User: The target is the anaerobic benzoate catabolism transcriptional regulator from Bacteroidota.

Target sequence: MNDILYRIGRRIVQIRTERGISQQDLAARCNFEKSNMSRIEYGRTNMTLVTLLTISRALGVKLRDLVDVE

Starting antibody Fv, numbered sequentially along each chain: VH: QVQLQQSGPRLVRPSQTLSLTCAISGDSISTKLSYWSWIRQSPSRGLEWLGRTYWDGEWDNDYAVSVKSRITVNPDTSRNQFTLQLNSVTPEDTALYYCARVQEKFTRRNIVRSYYWGQGTLVTVSS VL: QSALTQPASVSGSPGQSITISCTGTSSDDGDLDPVNWYQQHPDKAPKVLLYEDSKRPSGVSSRFSGSKSGNTASLTISGLQAEDQADYHCSSRTSDNLPVFGGGTKLTVL

Predicted structure:
Amino acid sequence: MNDILYRIGRRIVQIRTERGISQQDLAARCNFEKSNMSRIEYGRTNMTLVTLLTISRALGVKLRDLVDVE
Amino acid sequence: QVQLQQSGPRLVRPSQTLSLTCAISGDSISTKLSYWSWIRQSPSRGLEWLGRTYWDGEWDNDYAVSVKSRITVNPDTSRNQFTLQLNSVTPEDTALYYCARVQEKFTRRNIVRSYYWGQGTLVTVSS
Amino acid sequence: QSALTQPASVSGSPGQSITISCTGTSSDDGDLDPVNWYQQHPDKAPKVLLYEDSKRPSGVSSRFSGSKSGNTASLTISGLQAEDQADYHCSSRTSDNLPVFGGGTKLTVL
Repeated sequence: MNDILYRIGRRIVQIRTERGISQQDLAARCNFEKSNMSRIEYGRTNMTLVTLLTISRALGVKLRDLVDVE
Repeated sequence: QVQLQQSGPRLVRPSQTLSLTCAISGDSISTKLSYWSWIRQSPSRGLEWLGRTYWDGEWDNDYAVSVKSRITVNPDTSRNQFTLQLNSVTPEDTALYYCARVQEKFTRRNIVRSYYWGQGTLVTVSS
Repeated sequence: QSALTQPASVSGSPGQSITISCTGTSSDDGDLDPVNWYQQHPDKAPKVLLYEDSKRPSGVSSRFSGSKSGNTASLTISGLQAEDQADYHCSSRTSDNLPVFGGGTKLTVL
């Protein structure tokens, strides 16, 4: 498991929870299967920058807010 | 402050359903980032995580592969408790059963986790 | 099925430091997922000592410390005391992000 991917995944959980967005709702907004969102949130997926951008837009934040993990 | 109180029968016959209850005090079962779990312990297999339920805007579950075909973990919001049902038990299901809670809280760039365990219920499966 | 290997037993004398290992199965992607450590005295529920490899919950002595390198996590107990005699369990996650426990280690204080 890649540590940076894990930290980004938990940052996504933090932001969506603060905004009252469930994992299933975020997955739907991104047109992802729920299982794919779960893998992202636990750092199992080395996702593309375009995927991160999609998630940031679904959450209403900037891409930099998702990668602010160090 | 948060307490988990277990209840349920201590003897179950083979082929029946094992049912246990975990009552929660000090917080709501519907708390976000709380994972309400069942774990069992036996001399031959040690600690085994069985499954969990949690509220994430909707109720969701995860189950261990080894028991997935036989297990159900249900929340009961009206009684602030959750249950374990394990179908078609055999003597290999004899174990000390625990309910547990993992509560996550986010700080700026960190996660703080709190862990709570019930007292345990020894369940024997035999004729 | 446990994917985490612990020694069955370890021992030490009062005042010494001991280390308990927890080794995961090799995966395609590399390192062991974040590890929790639990202490369990006879007839008691497990108590978390460390989570995310090395973080101590409030109330856990700094004599307990953790590290992880590659596929191996280590729990170190410094200044060993008689009260440390217990079973010690590690846990991590499966590839499906579900919890899994190691087989446990019995610590004997000589």

Reply: All structures here, and all judgments of whether binding rises, falls or holds, are computed rather than measured.

User: True or false: mutating VH F to N at position 106, VH R to Y at position 109 and VL N to L at position 97 weakens binding.

Reply: False; predicted binding is roughly equal, so the start remains the incumbent. VH N106 loses packing on target R10 and V13, and VH Y109 replaces a salt bridge to target D68 with a hydrogen bond. Wider packing by that tyrosine and VL L97 may compensate.

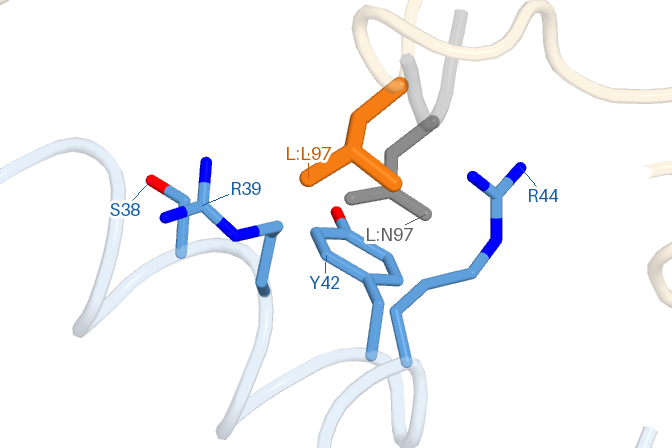
VL N to L at position 97, old side chain gray and new orange, with target S38, R39, Y42 and R44 in blue. These views use one predicted model apiece and draw its polar contacts as dashes; only those that persist from model to model count as bonds in the text.

User: Verdict on VL D to S at position 29?

Reply: Neutral in the prediction, and not kept. Neither residue makes a lasting target contact, although nearby VL D33 trades its salt bridge with target R44 for a backbone hydrogen bond.

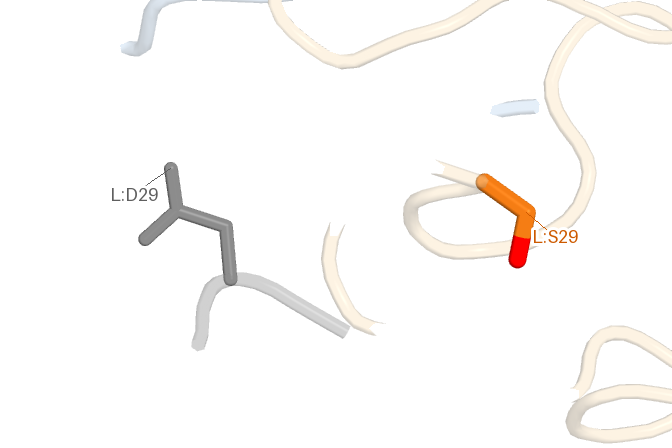
VL D to S at position 29, old binder overlaid on the new pose, with no target residue close enough to draw.

User: What would you expect from VH F to V at position 106, VL D to G at position 33 and VL T to S at position 94?

Reply: Probably nothing, so the incumbent stays. VH V106 still rests against target R10 and Q14. VL G33 forfeits the salt bridge to target R44, but VL S94 keeps its backbone hydrogen bond there, which needs no particular side chain.

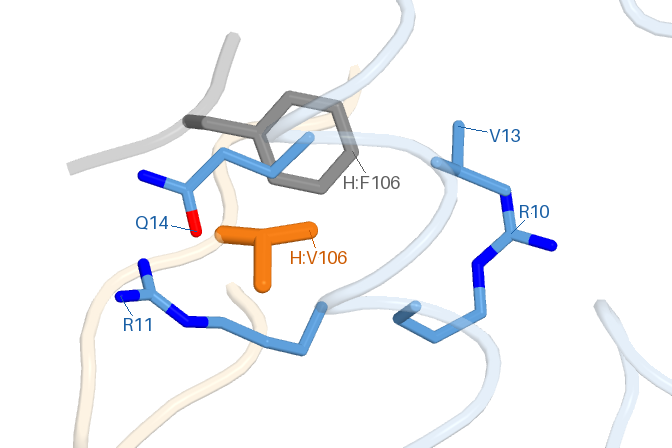
VH F to V at position 106, with target R10, R11, V13 and Q14.

User: Gain or loss: VH E to D at position 104, VL D to G at position 29 and VL R to L at position 93?

Reply: A large predicted loss. No reliable pose emerges, so contacts cannot explain it. The shorter aspartate might miss the salt bridge from VH E104 to target R10, but this step cannot separate the mutations.

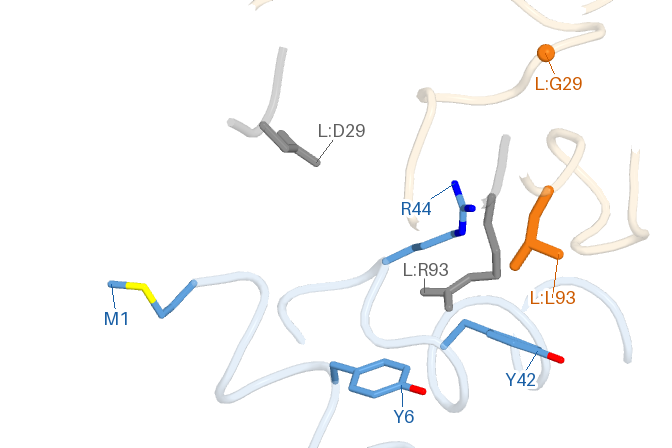
VL R to L at position 93 and D to G at position 29, with target M1, Y6, Y42 and R44.

User: True or false: VL P to L at position 34 loosens binding.

Reply: False; it is predicted to bind more tightly and becomes the incumbent. Proline touched target M1 and Y6, whereas leucine settles on Y6. VH R52 and VL R93 gain hydrogen bonds to target Y42, suggesting that replacing the rigid proline lets the interface adjust.

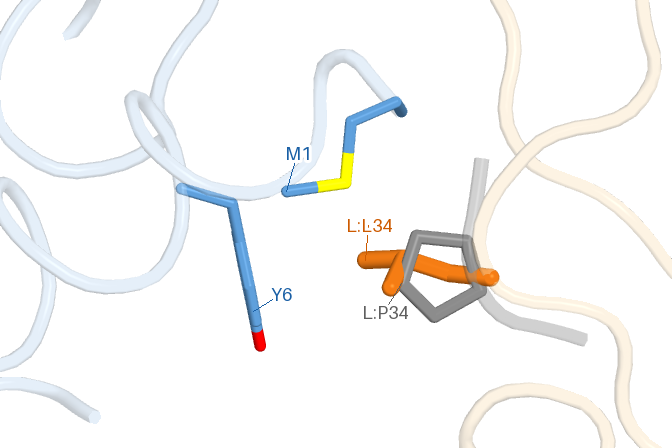
VL P to L at position 34, with target M1 and Y6.

User: Verdict on VH D to W at position 56?

Reply: Severely detrimental, as modelled. Aspartate formed a salt bridge with target R16, lay against S22 and hydrogen-bonded to the Q23 backbone. The variant has no dependable pose; a bulky, uncharged ring presumably suits this polar site poorly.

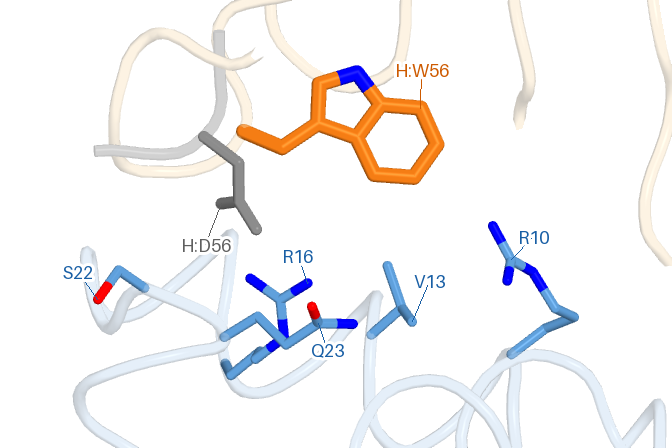
VH D to W at position 56, with target R10, V13, R16, S22 and Q23.

User: What should VH D to K at position 56 with VL R to F at position 93 do to binding?

Reply: I would expect them to weaken it greatly. There is no trustworthy pose to inspect, but lysine could repel target R16, and phenylalanine lacks arginine's means of hydrogen-bonding to the target Y42 backbone.

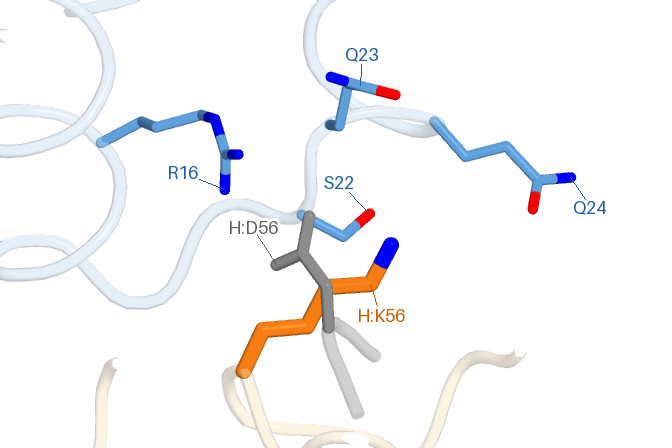
VH D to K at position 56, with target R16, S22, Q23 and Q24.

User: Is VH D to S at position 56 with VH R to H at position 113 a gain or a loss?

Reply: Seemingly a loss, by the prediction. Serine only grazes target R16, with no salt bridge, and histidine drops the hydrogen bond to target Y6. Either could be responsible.

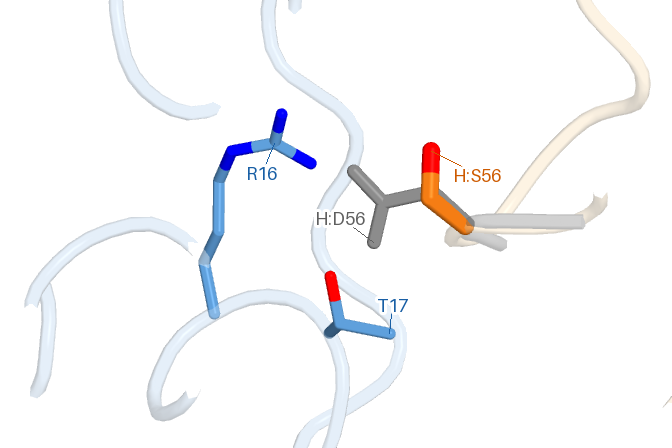
VH D to S at position 56, old binder overlaid on the new pose, with target R16 and T17.

User: True or false: VH D to Q at position 56 with VL D to E at position 33 binds less tightly than the incumbent.

Reply: True, predicted binding is weaker. Glutamine hydrogen-bonds to target R16 and the Q23 backbone but offers no charge, while VL E33 loses the salt bridge to target R44. Hydrogen bonds apparently do not make up for the missing charge pairs.

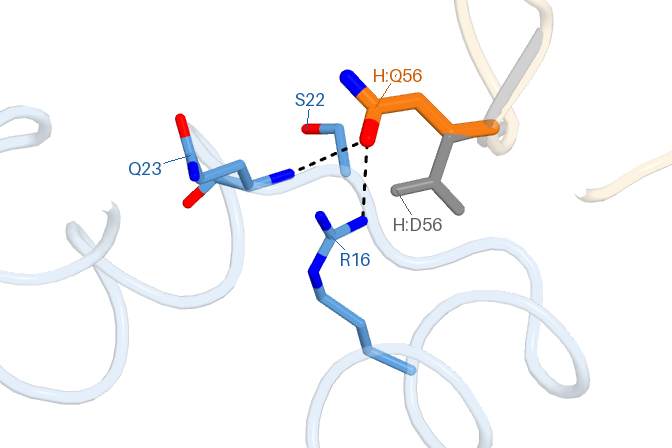
VH D to Q at position 56, old binder overlaid on the new pose, with target R16, S22 and Q23.

User: Verdict on VH E to D at position 58 with VH F to Y at position 106?

Reply: Predicted to be detrimental. The shorter acid loses target Q24 and the salt bridge to K34, probably for lack of reach. Tyrosine adds a hydrogen bond to target R10 but gives up V13.

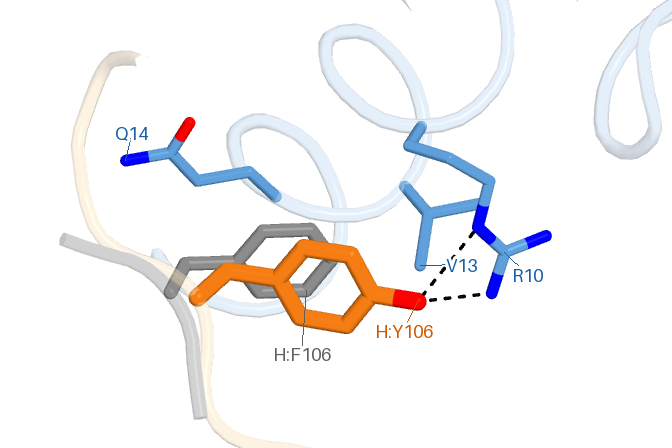
VH F to Y at position 106, with target R10, V13 and Q14.

User: What would you expect from VL S to E at position 95?

Reply: No real change is expected, and it is not adopted. A salt bridge to target R44 replaces a backbone hydrogen bond to the same residue, apparently an even trade.

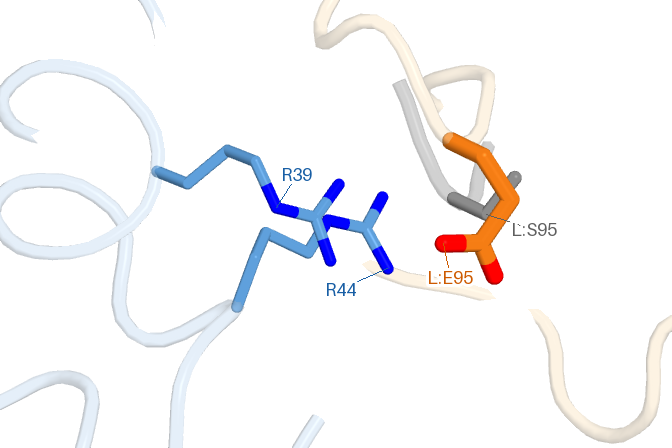
VL S to E at position 95, with target R39 and R44.

User: Gain or loss: VH R to G at position 108, VH R to E at position 113 and VL L to F at position 34?

Reply: A computed loss. VL F34 lies against target D3 and Y6, but Y6 loses its hydrogen bonds from VH R113 and VL E52, which may outweigh the added packing. VH R108 had only brushed target Q14, and glycine makes no stable contact.

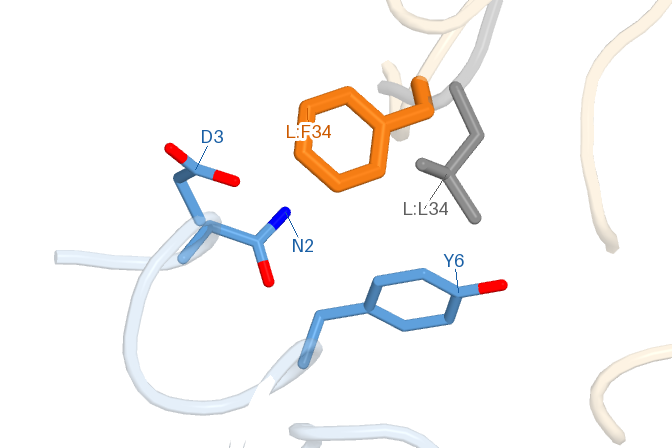
VL L to F at position 34, with target N2, D3 and Y6.

User: True or false: binding falls with the VH mutations L to E at position 33, R to M at position 52 and E to D at position 104.

Reply: True, it is predicted to fall sharply, leaving no credible pose. The original residues engaged target T17, Y42 and R10, respectively. Both steps with VH D104 fare very badly, which casts suspicion on it without isolating it.

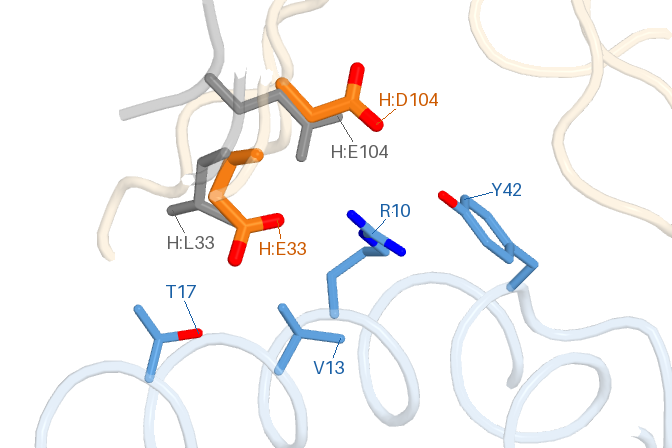
VH L to E at position 33 and E to D at position 104, overlaid on the earlier design's pose, with target R10, V13, T17 and Y42.

User: Verdict on VH F to W at position 106 with VL S to D at position 95?

Reply: Beneficial in the prediction, and both enter the incumbent. Tryptophan keeps target R10 and Q14, leaves V13 and reaches R11 and V69; its broad ring plausibly suits the long arginine side chains. VL D95 loses a backbone hydrogen bond and only skims target R44. The contacts point to tryptophan, though it is not tested alone.

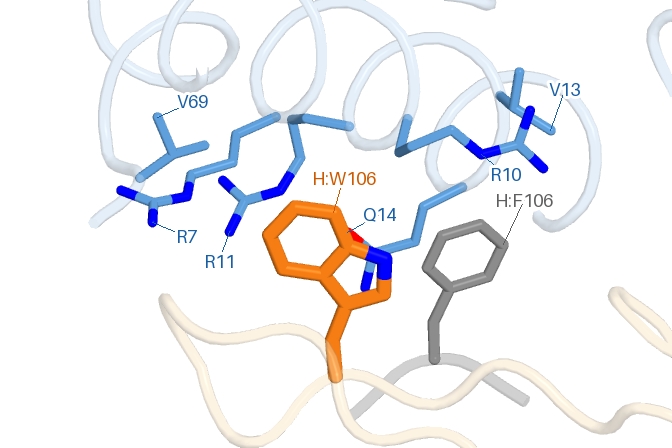
VH F to W at position 106, with target R7, R10, R11, V13, Q14 and V69.

User: What should VH R to W at position 108, VL R to Y at position 93 and VL N to V at position 97 do to binding?

Reply: Weaken it, the prediction suggests. Hydrogen bonds to target R11, Y42 and R44 disappear, respectively. VL Y93 and V97 both touch target Y42, but VH W108 finds no steady partner, so packing seems a poor substitute here.

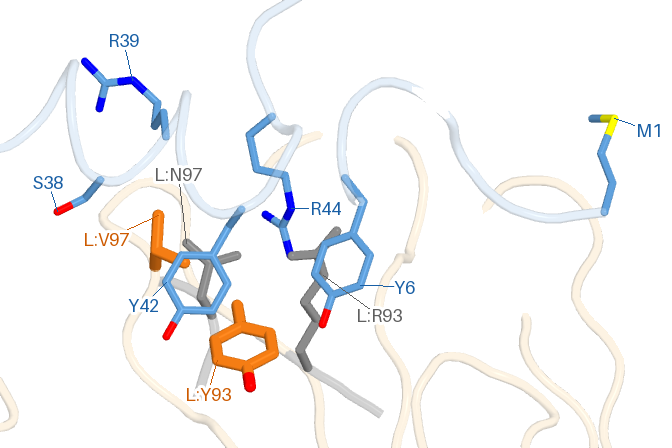
VL N to V at position 97 and R to Y at position 93, with target M1, Y6, S38, R39, Y42 and R44.

User: Gain or loss: VH W to F at position 106, VH R to K at position 113 and VL L to P at position 34?

Reply: A large loss, as modelled. Phenylalanine misses target R11 and V69, lysine loses the hydrogen bond to target Y6, and proline leaves Y6 too. Two earlier mutations are undone at once, so lysine's share is unclear.

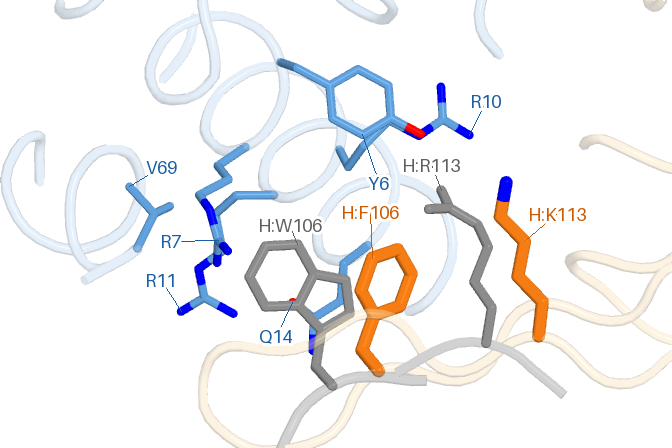
VH W to F at position 106 and R to K at position 113, with target Y6, R7, R10, R11, Q14 and V69.

User: True or false: VH W to E at position 106 weakens binding.

Reply: True, predicted binding is far weaker. Glutamate gains a salt bridge to target R11 but abandons R10 and V69, and VH R109 loses its bonds to target E70. A charge pair apparently cannot replace the ring's broad surface.

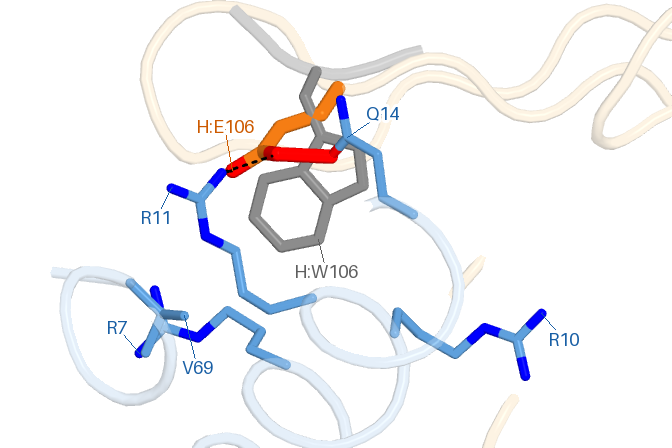
VH W to E at position 106, with target R7, R10, R11, Q14 and V69.

User: Verdict on VH I to L at position 111, VL D to E at position 33 and VL N to D at position 97?

Reply: Predicted to be beneficial, and all are kept. VL D33 scarcely reached target R44, whereas E33 forms a salt bridge with it and touches target M1. VL D97 turns a hydrogen bond to R44 into another salt bridge, while VH L111 sits on target R10 as isoleucine did. The acids are the likely cause, though VL E33 made no such bridge in its earlier combination.

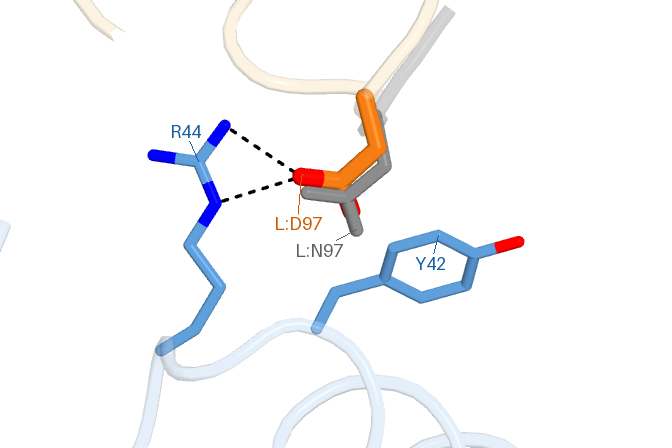
VL N to D at position 97, with target Y42 and R44.

User: Which design is best overall?

Reply: This incumbent, which has a confidently modelled interface and is predicted to bind far better than the start. It carries VH W106 and L111 with VL E33, L34, D95 and D97.

Final sequence: VH: QVQLQQSGPRLVRPSQTLSLTCAISGDSISTKLSYWSWIRQSPSRGLEWLGRTYWDGEWDNDYAVSVKSRITVNPDTSRNQFTLQLNSVTPEDTALYYCARVQEKWTRRNLVRSYYWGQGTLVTVSS VL: QSALTQPASVSGSPGQSITISCTGTSSDDGDLELVNWYQQHPDKAPKVLLYEDSKRPSGVSSRFSGSKSGNTASLTISGLQAEDQADYHCSSRTDDDLPVFGGGTKLTVL

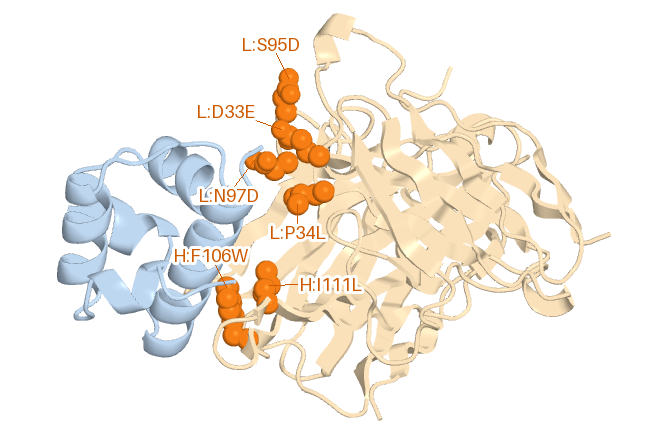
The whole final complex, target pale blue and binder pale orange, with side chains that differ from the start as orange spheres.

User: What does this target want from a binder?

Reply: The predictions favor acids facing its arginines: VH D56 at target R16, VH E104 at R10, and VL E33 and D97 at R44. They also favor tryptophan at VH 106, spanning target R10, R11, Q14 and V69, and leucine at VL 34 against target Y6. Binder arginines supply polar links, from VH R113 to target Y6, VH R109 to target D68 and E70, and VL R93 to the target Y42 backbone.

They argue most directly against tryptophan at VH 56 and glutamate at VH 106. On the less certain evidence of combined mutations, they also discourage other replacements of VH D56, shortening VH E58 or E104, and removing VH R113 or VL R93.